Scientist: The target is an FMN-dependent NADPH-azoreductase from Pseudomonadota, possibly just one domain of it.

Its sequence is: MKILALSGSLRECSYNTAALKALGELSPDDVIVEIGEIKALPLFNPDLDEAQIPALQRLKAQLTQASGLIIASPEYAHGISGPMKNALDWLVSGVEFPYKPIMLINTSPRASHGLAALREVLTTMSGVIIDSAFVSIPLLSSELDKEGILENPELSGMLKAGLEAFFCQIKRSGESAL

The starting design, a 73-residue minibinder, is: SKYEARFGGVFTEEELKRIFPNVNMKFKEKGGKVKEAEADNEEEFFKQYKKFLLEESKKDPKKLRKKMHNLLQ

Here is the predicted structure of the unmutated complex.
Amino acid sequence: MKILALSGSLRECSYNTAALKALGELSPDDVIVEIGEIKALPLFNPDLDEAQIPALQRLKAQLTQASGLIIASPEYAHGISGPMKNALDWLVSGVEFPYKPIMLINTSPRASHGLAALREVLTTMSGVIIDSAFVSIPLLSSELDKEGILENPELSGMLKAGLEAFFCQIKRSGESAL
Amino acid sequence: SKYEARFGGVFTEEELKRIFPNVNMKFKEKGGKVKEAEADNEEEFFKQYKKFLLEESKKDPKKLRKKMHNLLQ
């Protein structure tokens, strides 16, 4: 099973990216979690030719092969991060996104506006948010990286429980994805 | 199972009936552009929606992208 994971932060030391990397290591041996690259996407412009945007073609190919999508995105100015919104703008017209099961991770439990906006956009794009798989972990100011998350039984346990709920729901919905 | 679809006013009822000929939809508002609808069959809804997106992307991908981006404003 392939899962695509998208971090809405371009920072090397992002808590969102660290959480996704930790999820990759917590996944079963038969599950591959691949972190997708959104950094190289041009700013959305519907006049551009998608065939001339290799980063978009790679992202769409990854999404096509993925049985599910995991999103960890920060709240910037009470909204969706610029990089994440830009990626979603490019994906809104593609066949790859509708009906895709989605797991959301929030690394800053006190930040709610960006998460609410993200849920609205994903739902409007006909993504299927798996509410039972939602994880809210308090990483802000923790200075934890991937290894620190994995070594913390409470945090790694929360992530693992979310993953299990996610895979359970993907299995139930996989027959109708055609 | 049923599906609550959000169309953001991008499509008319007539357009949606052409896109989804095998899905009974209950539109939340009458006439004109449709913001929300309830589809009576989630699986068939997505099957027909993906077919529409694929077909239109082959005809005129830039036109489709502009139209669908209106879902996000």

Where does it sit?

Colleague: Across the target's helical residues Asp89, Val92 and Glu120 to Met125, and loops carrying Phe44 to Glu50 and Ser93 to Tyr99. The binder's second and third helices make most of the contacts. All structures and binding effects here are computed, not measured.

Scientist: The first step mutates the binder's second helix, with p.Phe46Arg. What happens?

Colleague: It is predicted to be very harmful. Phe46 lies against the target's Pro98, Tyr99 and Ser126, whereas the arginine variant cannot be placed reliably. A flexible, charged chain is probably a poor substitute for a flat ring on this largely nonpolar patch.

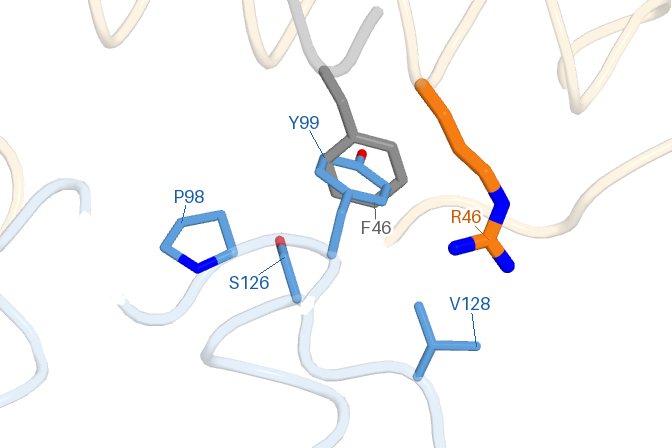
The p.Phe46Arg site beside target Pro98, Tyr99, Ser126 and Val128, with the old side chain gray, the new one orange and target residues blue. Only one of the repeated predictions is pictured each time, with dashes for its possible hydrogen bonds; the discussion ignores those that don't recur across predictions.

Scientist: And p.Lys66Arg, in the third helix?

Colleague: Harmless but no gain, by prediction, so lysine stays. Both side chains rest against the target's Pro46 and form a salt bridge with its Asp47, which suggests either positive group serves. Elsewhere, binder Lys50 loses touch with target Val95.

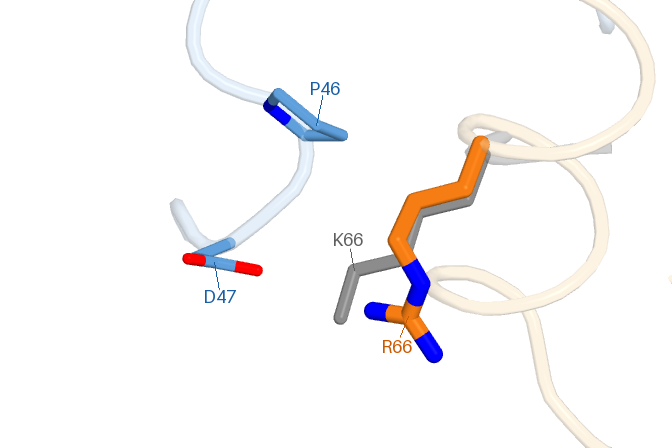
The p.Lys66Arg mutation with target Pro46 and Asp47.

Scientist: What about p.Phe46Leu?

Colleague: That is predicted to be harmful. Leucine keeps the target's Tyr99 but gives up Pro98 and Ser126. Other contacts rearrange, with binder Tyr49 reaching Ser126, yet the design still falls behind. Being hydrophobic seems insufficient without the ring's breadth.

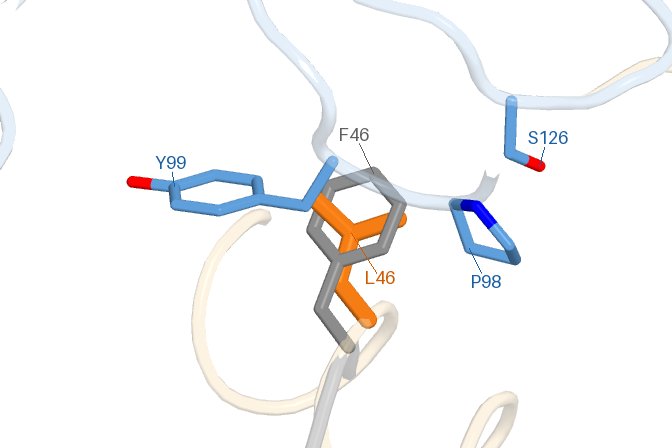
The p.Phe46Leu mutation with target Pro98, Tyr99 and Ser126.

Scientist: How does p.Lys50Gly fare, one helical turn along?

Colleague: The prediction is that it is harmful. The lysine's long chain lies along the target's Val95 and Pro98, while glycine only grazes Val95. Lost packing may explain it, as may glycine's tendency to loosen a helix.

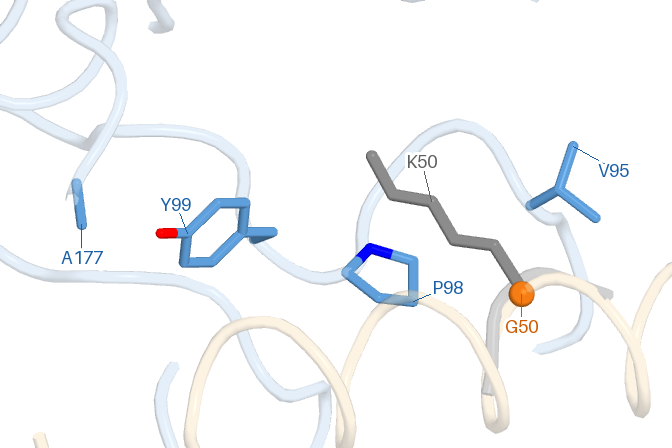
The p.Lys50Gly mutation with target Val95, Pro98, Tyr99 and Ala177.

Scientist: What does p.Gly8Asn do, in a binder loop?

Colleague: It is predicted to be helpful, and this variant becomes the current lead. Glycine has no consistent target contact, and asparagine just brushes the target's Thr124. So light a touch does not really explain the gain.

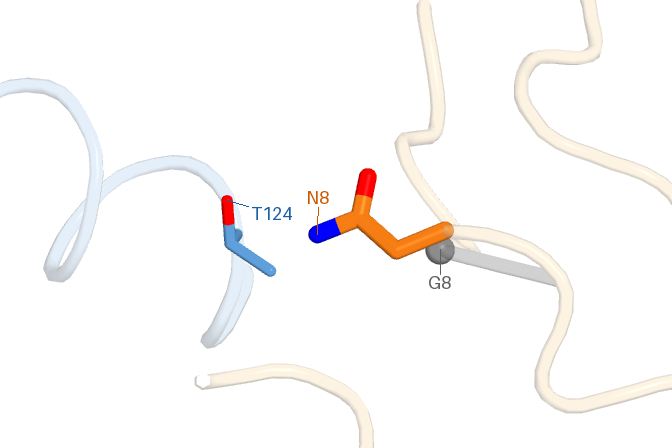
The p.Gly8Asn mutation with target Thr124.

Scientist: With Asn8 in place, what comes of p.Leu54Ala+p.Asn70Ser?

Colleague: Together they are predicted to be helpful, and both join the current lead. Neither original residue holds a steady contact. Ala54, in the second helix, skims the target's Val95, while Ser70, in the third, stays clear. Binder Lys50 and Leu71 actually lose packing against target Val95 and Thr124, respectively. The contacts don't account for the improvement, and neither mutation can be credited alone.

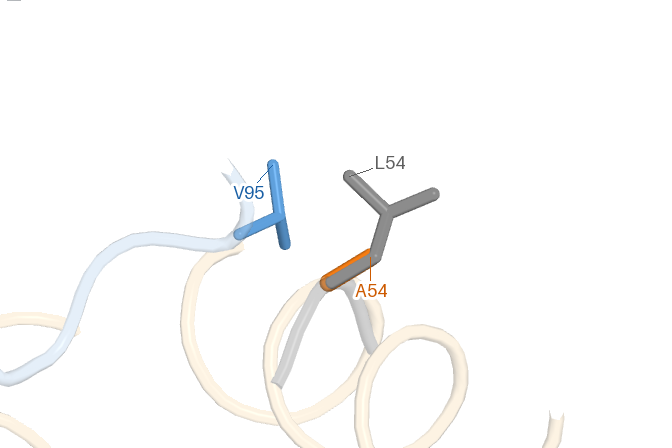
The p.Leu54Ala mutation with target Val95.

Scientist: And p.Leu53Ala+p.His69Gln?

Colleague: That pair is predicted to be severely harmful. In the current lead, Leu53 covers the target's Val95, and His69, in the third helix, lies against its Phe44 and Asp89 and hydrogen-bonds to the latter. The variant has no dependable placement. Trimming the leucine, removing the ring, or both could be responsible.

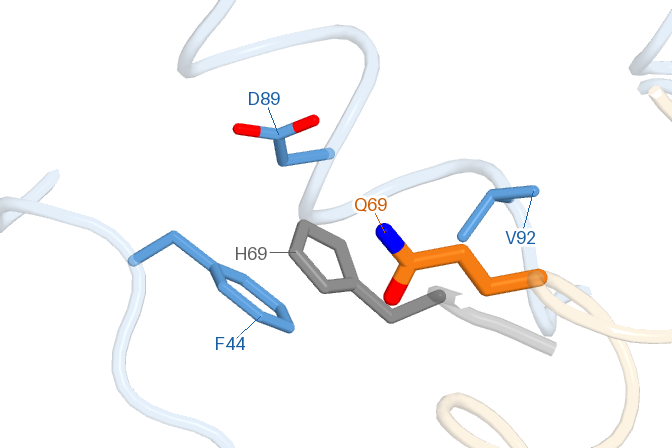
The p.His69Gln mutation with target Phe44, Asp89 and Val92, the variant laid onto the earlier design's pose.

Scientist: How about p.Lys66Ile?

Colleague: Very harmful, the prediction says. Lysine reaches the target's Pro46 and Asp47, but with isoleucine no convincing complex emerges. Isoleucine is short, branched and unable to form a salt bridge. Since arginine is tolerated, a long, positive side chain appears to be what matters.

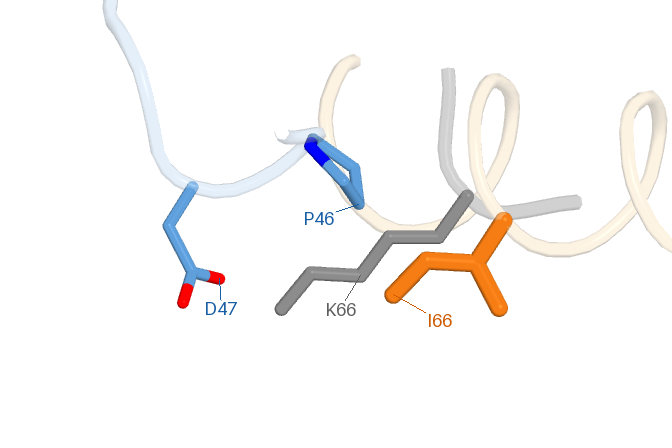
The p.Lys66Ile mutation with target Pro46 and Asp47.

Scientist: What happens with p.His69Asn?

Colleague: It is predicted to be harmful. Asparagine retains the hydrogen bond to the target's Asp89 and the contact with Phe44, but no longer packs against Asp89. Binder Leu71 regains target Thr124 without making up the difference. Histidine's ring may supply a close fit that the smaller amide lacks.

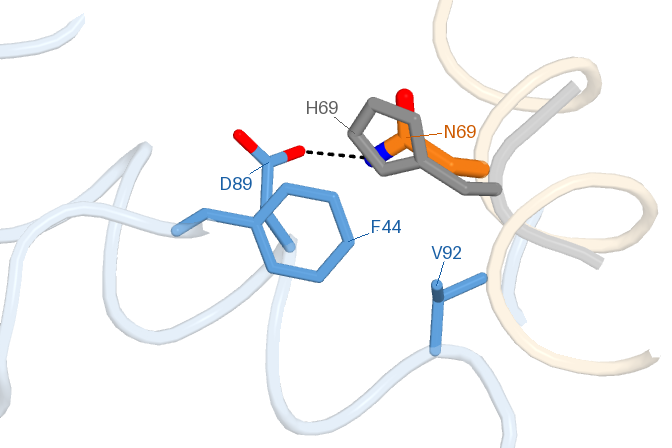
The p.His69Asn mutation with target Phe44, Asp89 and Val92.

Scientist: And p.Leu64His, in the same helix?

Colleague: This mutation is predicted to be helpful and enters the current lead. Leucine hardly reaches the target's Ser93, whereas histidine hydrogen-bonds to its backbone. A polar partner for that loop plausibly explains the gain, even though binder Arg65 loses contact with target Trp90.

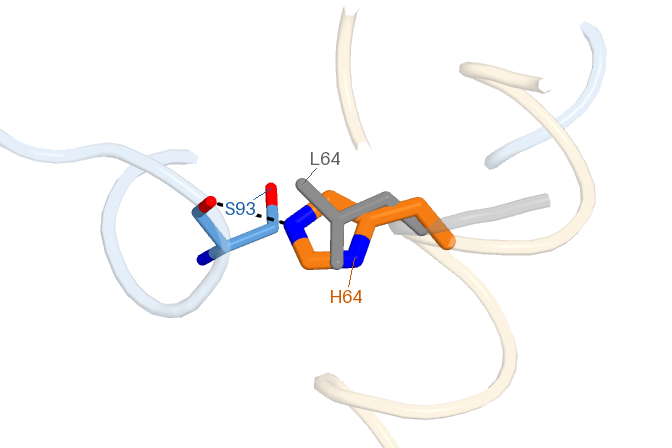
The p.Leu64His mutation with target Ser93.

Scientist: What does the charge reversal p.Glu43Arg do?

Colleague: It is predicted to be neutral, so it isn't kept. Glu43, in the second helix, only skirts the target's Tyr99 and Ser176. Arginine hydrogen-bonds to the backbone of Ala177 and leans on Leu178. These end the target sequence and may be too mobile to offer much.

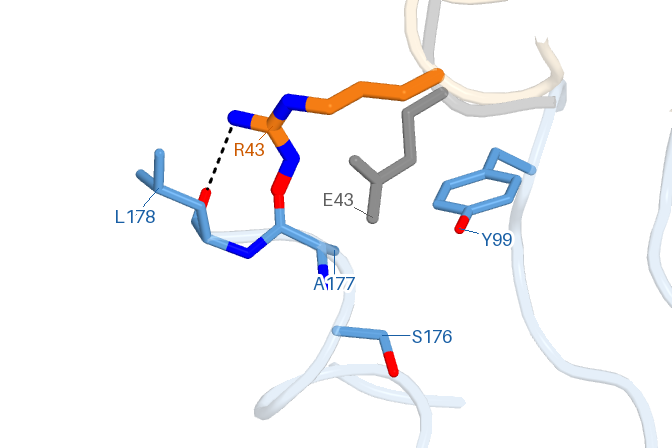
The p.Glu43Arg mutation with target Tyr99, Ser176, Ala177 and Leu178.

Scientist: How does p.Leu53Ile+p.Met68Phe turn out?

Colleague: The combination is predicted to be highly harmful. Leu53 and third-helix Met68 normally meet the target's Val95 and Ser93. Now the binder moves, with Ile53 against target Gly157 and Phe68 against Lys160. Binder Tyr49 leaves Pro98, and Lys62 loses its hydrogen bond to the backbone of Asp47. Altered branching or added bulk may spoil the original fit, but this step cannot separate them.

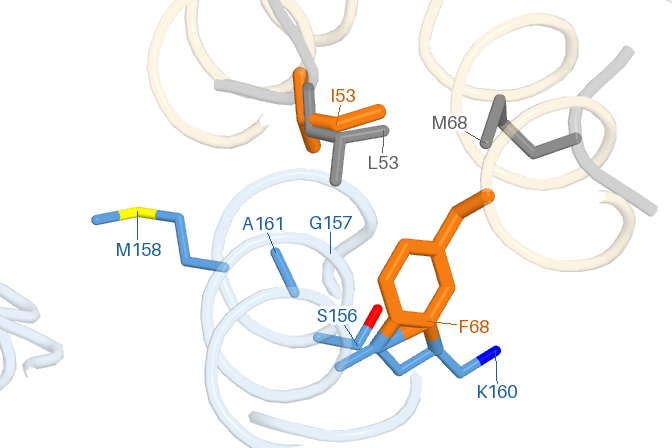
The p.Leu53Ile+p.Met68Phe mutations with target Ser156, Gly157, Met158, Lys160 and Ala161, the old binder laid onto the new pose.

Scientist: And p.Lys62Asn?

Colleague: Strongly harmful, as predicted for this design. Lys62, in the third helix, lies against the target's Asp47 and hydrogen-bonds to its backbone. Asparagine makes only glancing contact with Pro46 and Asp47. It is probably too short, and it also removes a positive charge beside an acidic loop.

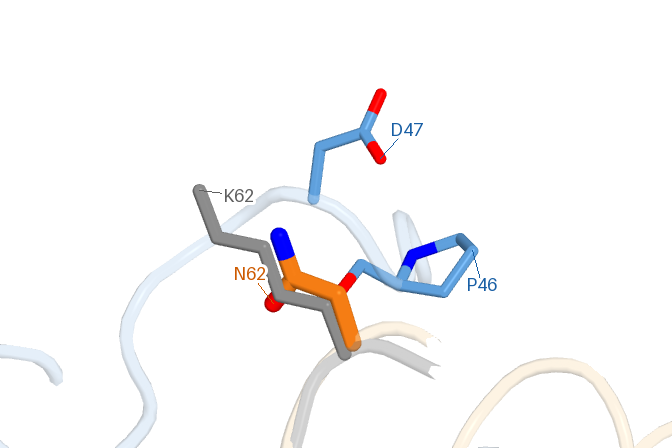
The p.Lys62Asn mutation with target Pro46 and Asp47.

Scientist: What is the effect of p.His69Lys?

Colleague: It is predicted to be very harmful. Lysine might seem a natural partner for the target's Asp89, but it loses both that residue and Phe44 and merely brushes Val92. The binder shifts, breaking the hydrogen bonds from its Glu42 to target Tyr99 and from its Lys62 to target Asp47. Charge apparently cannot replace histidine's shape.

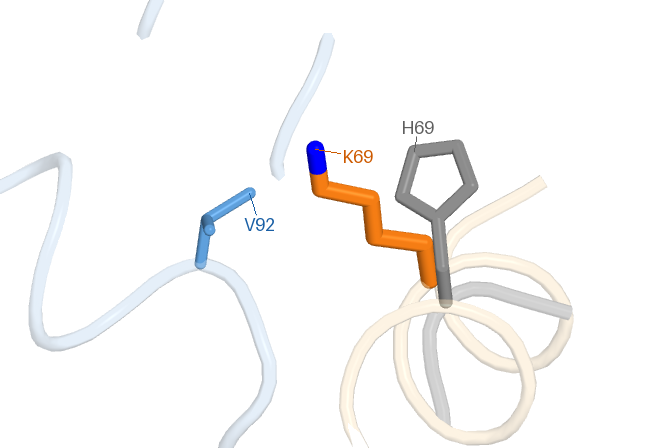
The p.His69Lys mutation with target Val92, the old binder laid onto the new pose.

Scientist: What about p.Phe46Trp+p.Leu71Thr?

Colleague: Prediction marks the pair as severely harmful. Phe46 spans the target's Pro98, Tyr99 and Ser126, while Leu71, near the binder's end, lightly touches Val92 and Thr124. The variant finds no trustworthy position. Tryptophan may be too bulky, but threonine could also weaken the third helix, so the cause stays open.

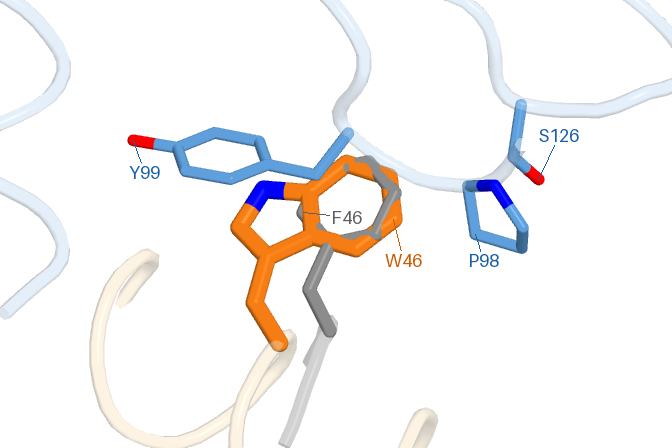
The p.Phe46Trp mutation with target Pro98, Tyr99 and Ser126.

Scientist: And p.His69Tyr?

Colleague: It is predicted to be very harmful. Tyrosine touches the target's Phe44, Pro46, Val92 and Ser93 and hydrogen-bonds to Glu50, but abandons Asp89. Binder Lys62 loses its bond to Asp47, Arg65 leaves Pro46, and Leu72 trades Val121 for Asp89. The larger ring seems to gain contacts at its neighbors' expense.

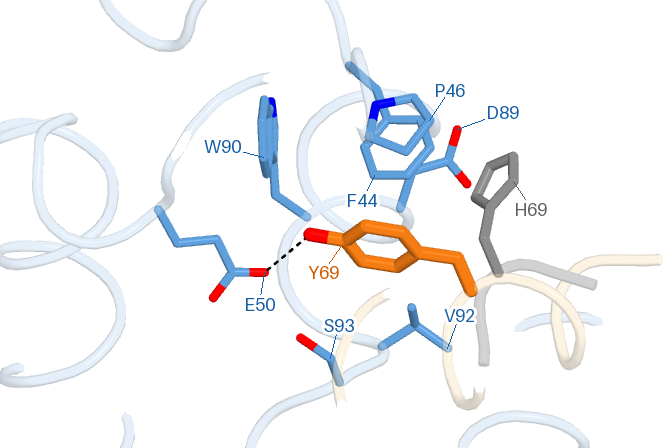
The p.His69Tyr mutation with target Phe44, Pro46, Glu50, Asp89, Trp90, Val92 and Ser93.

Scientist: Which design comes out best overall?

Colleague: The one carrying p.Gly8Asn+p.Leu54Ala+p.Leu64His+p.Asn70Ser. It is predicted to be far better than the start, with a confidently modelled interface.

Its sequence is: SKYEARFNGVFTEEELKRIFPNVNMKFKEKGGKVKEAEADNEEEFFKQYKKFLAEESKKDPKKHRKKMHSLLQ

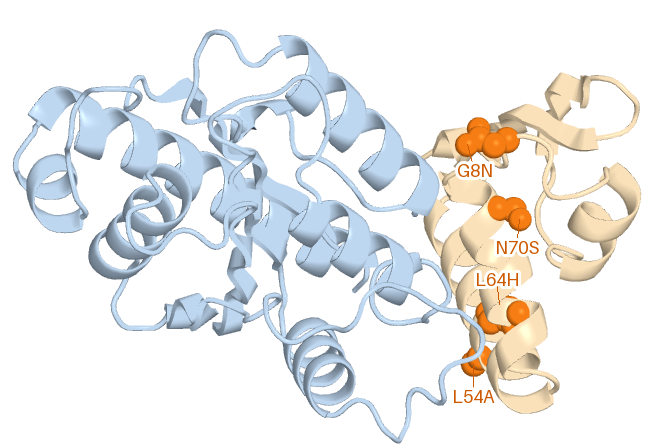
The whole final complex, with the target pale blue, the binder pale orange and side chains that differ from the start as orange spheres.

Scientist: So what does this target want from a binder?

Colleague: The predictions favor long, positive side chains along its acidic loop: binder Lys62 and either lysine or arginine at 66 by target Asp47, with Arg65 by Glu50. They favor histidine at binder position 69 against target Phe44 and Asp89, and at 64 for the backbone of Ser93. Phenylalanine at binder position 46 suits the Pro98 and Tyr99 patch, with Lys50 alongside.

The modelled interface also rests on binder Leu53 at target Val95, Met68 at Ser93, Leu72 among Val92, Val121, Thr124 and Met125, Arg6 at Glu120, Glu42 at Tyr99 and Tyr49 at Pro98, though no step changes any of these alone.

The predictions argue against short, uncharged residues at binder positions 62 and 66, glycine at 50, and replacing Phe46 or His69, even when the substitute makes new contacts. The gains come from positions that start with little or no target contact, while the central contacts stay in place.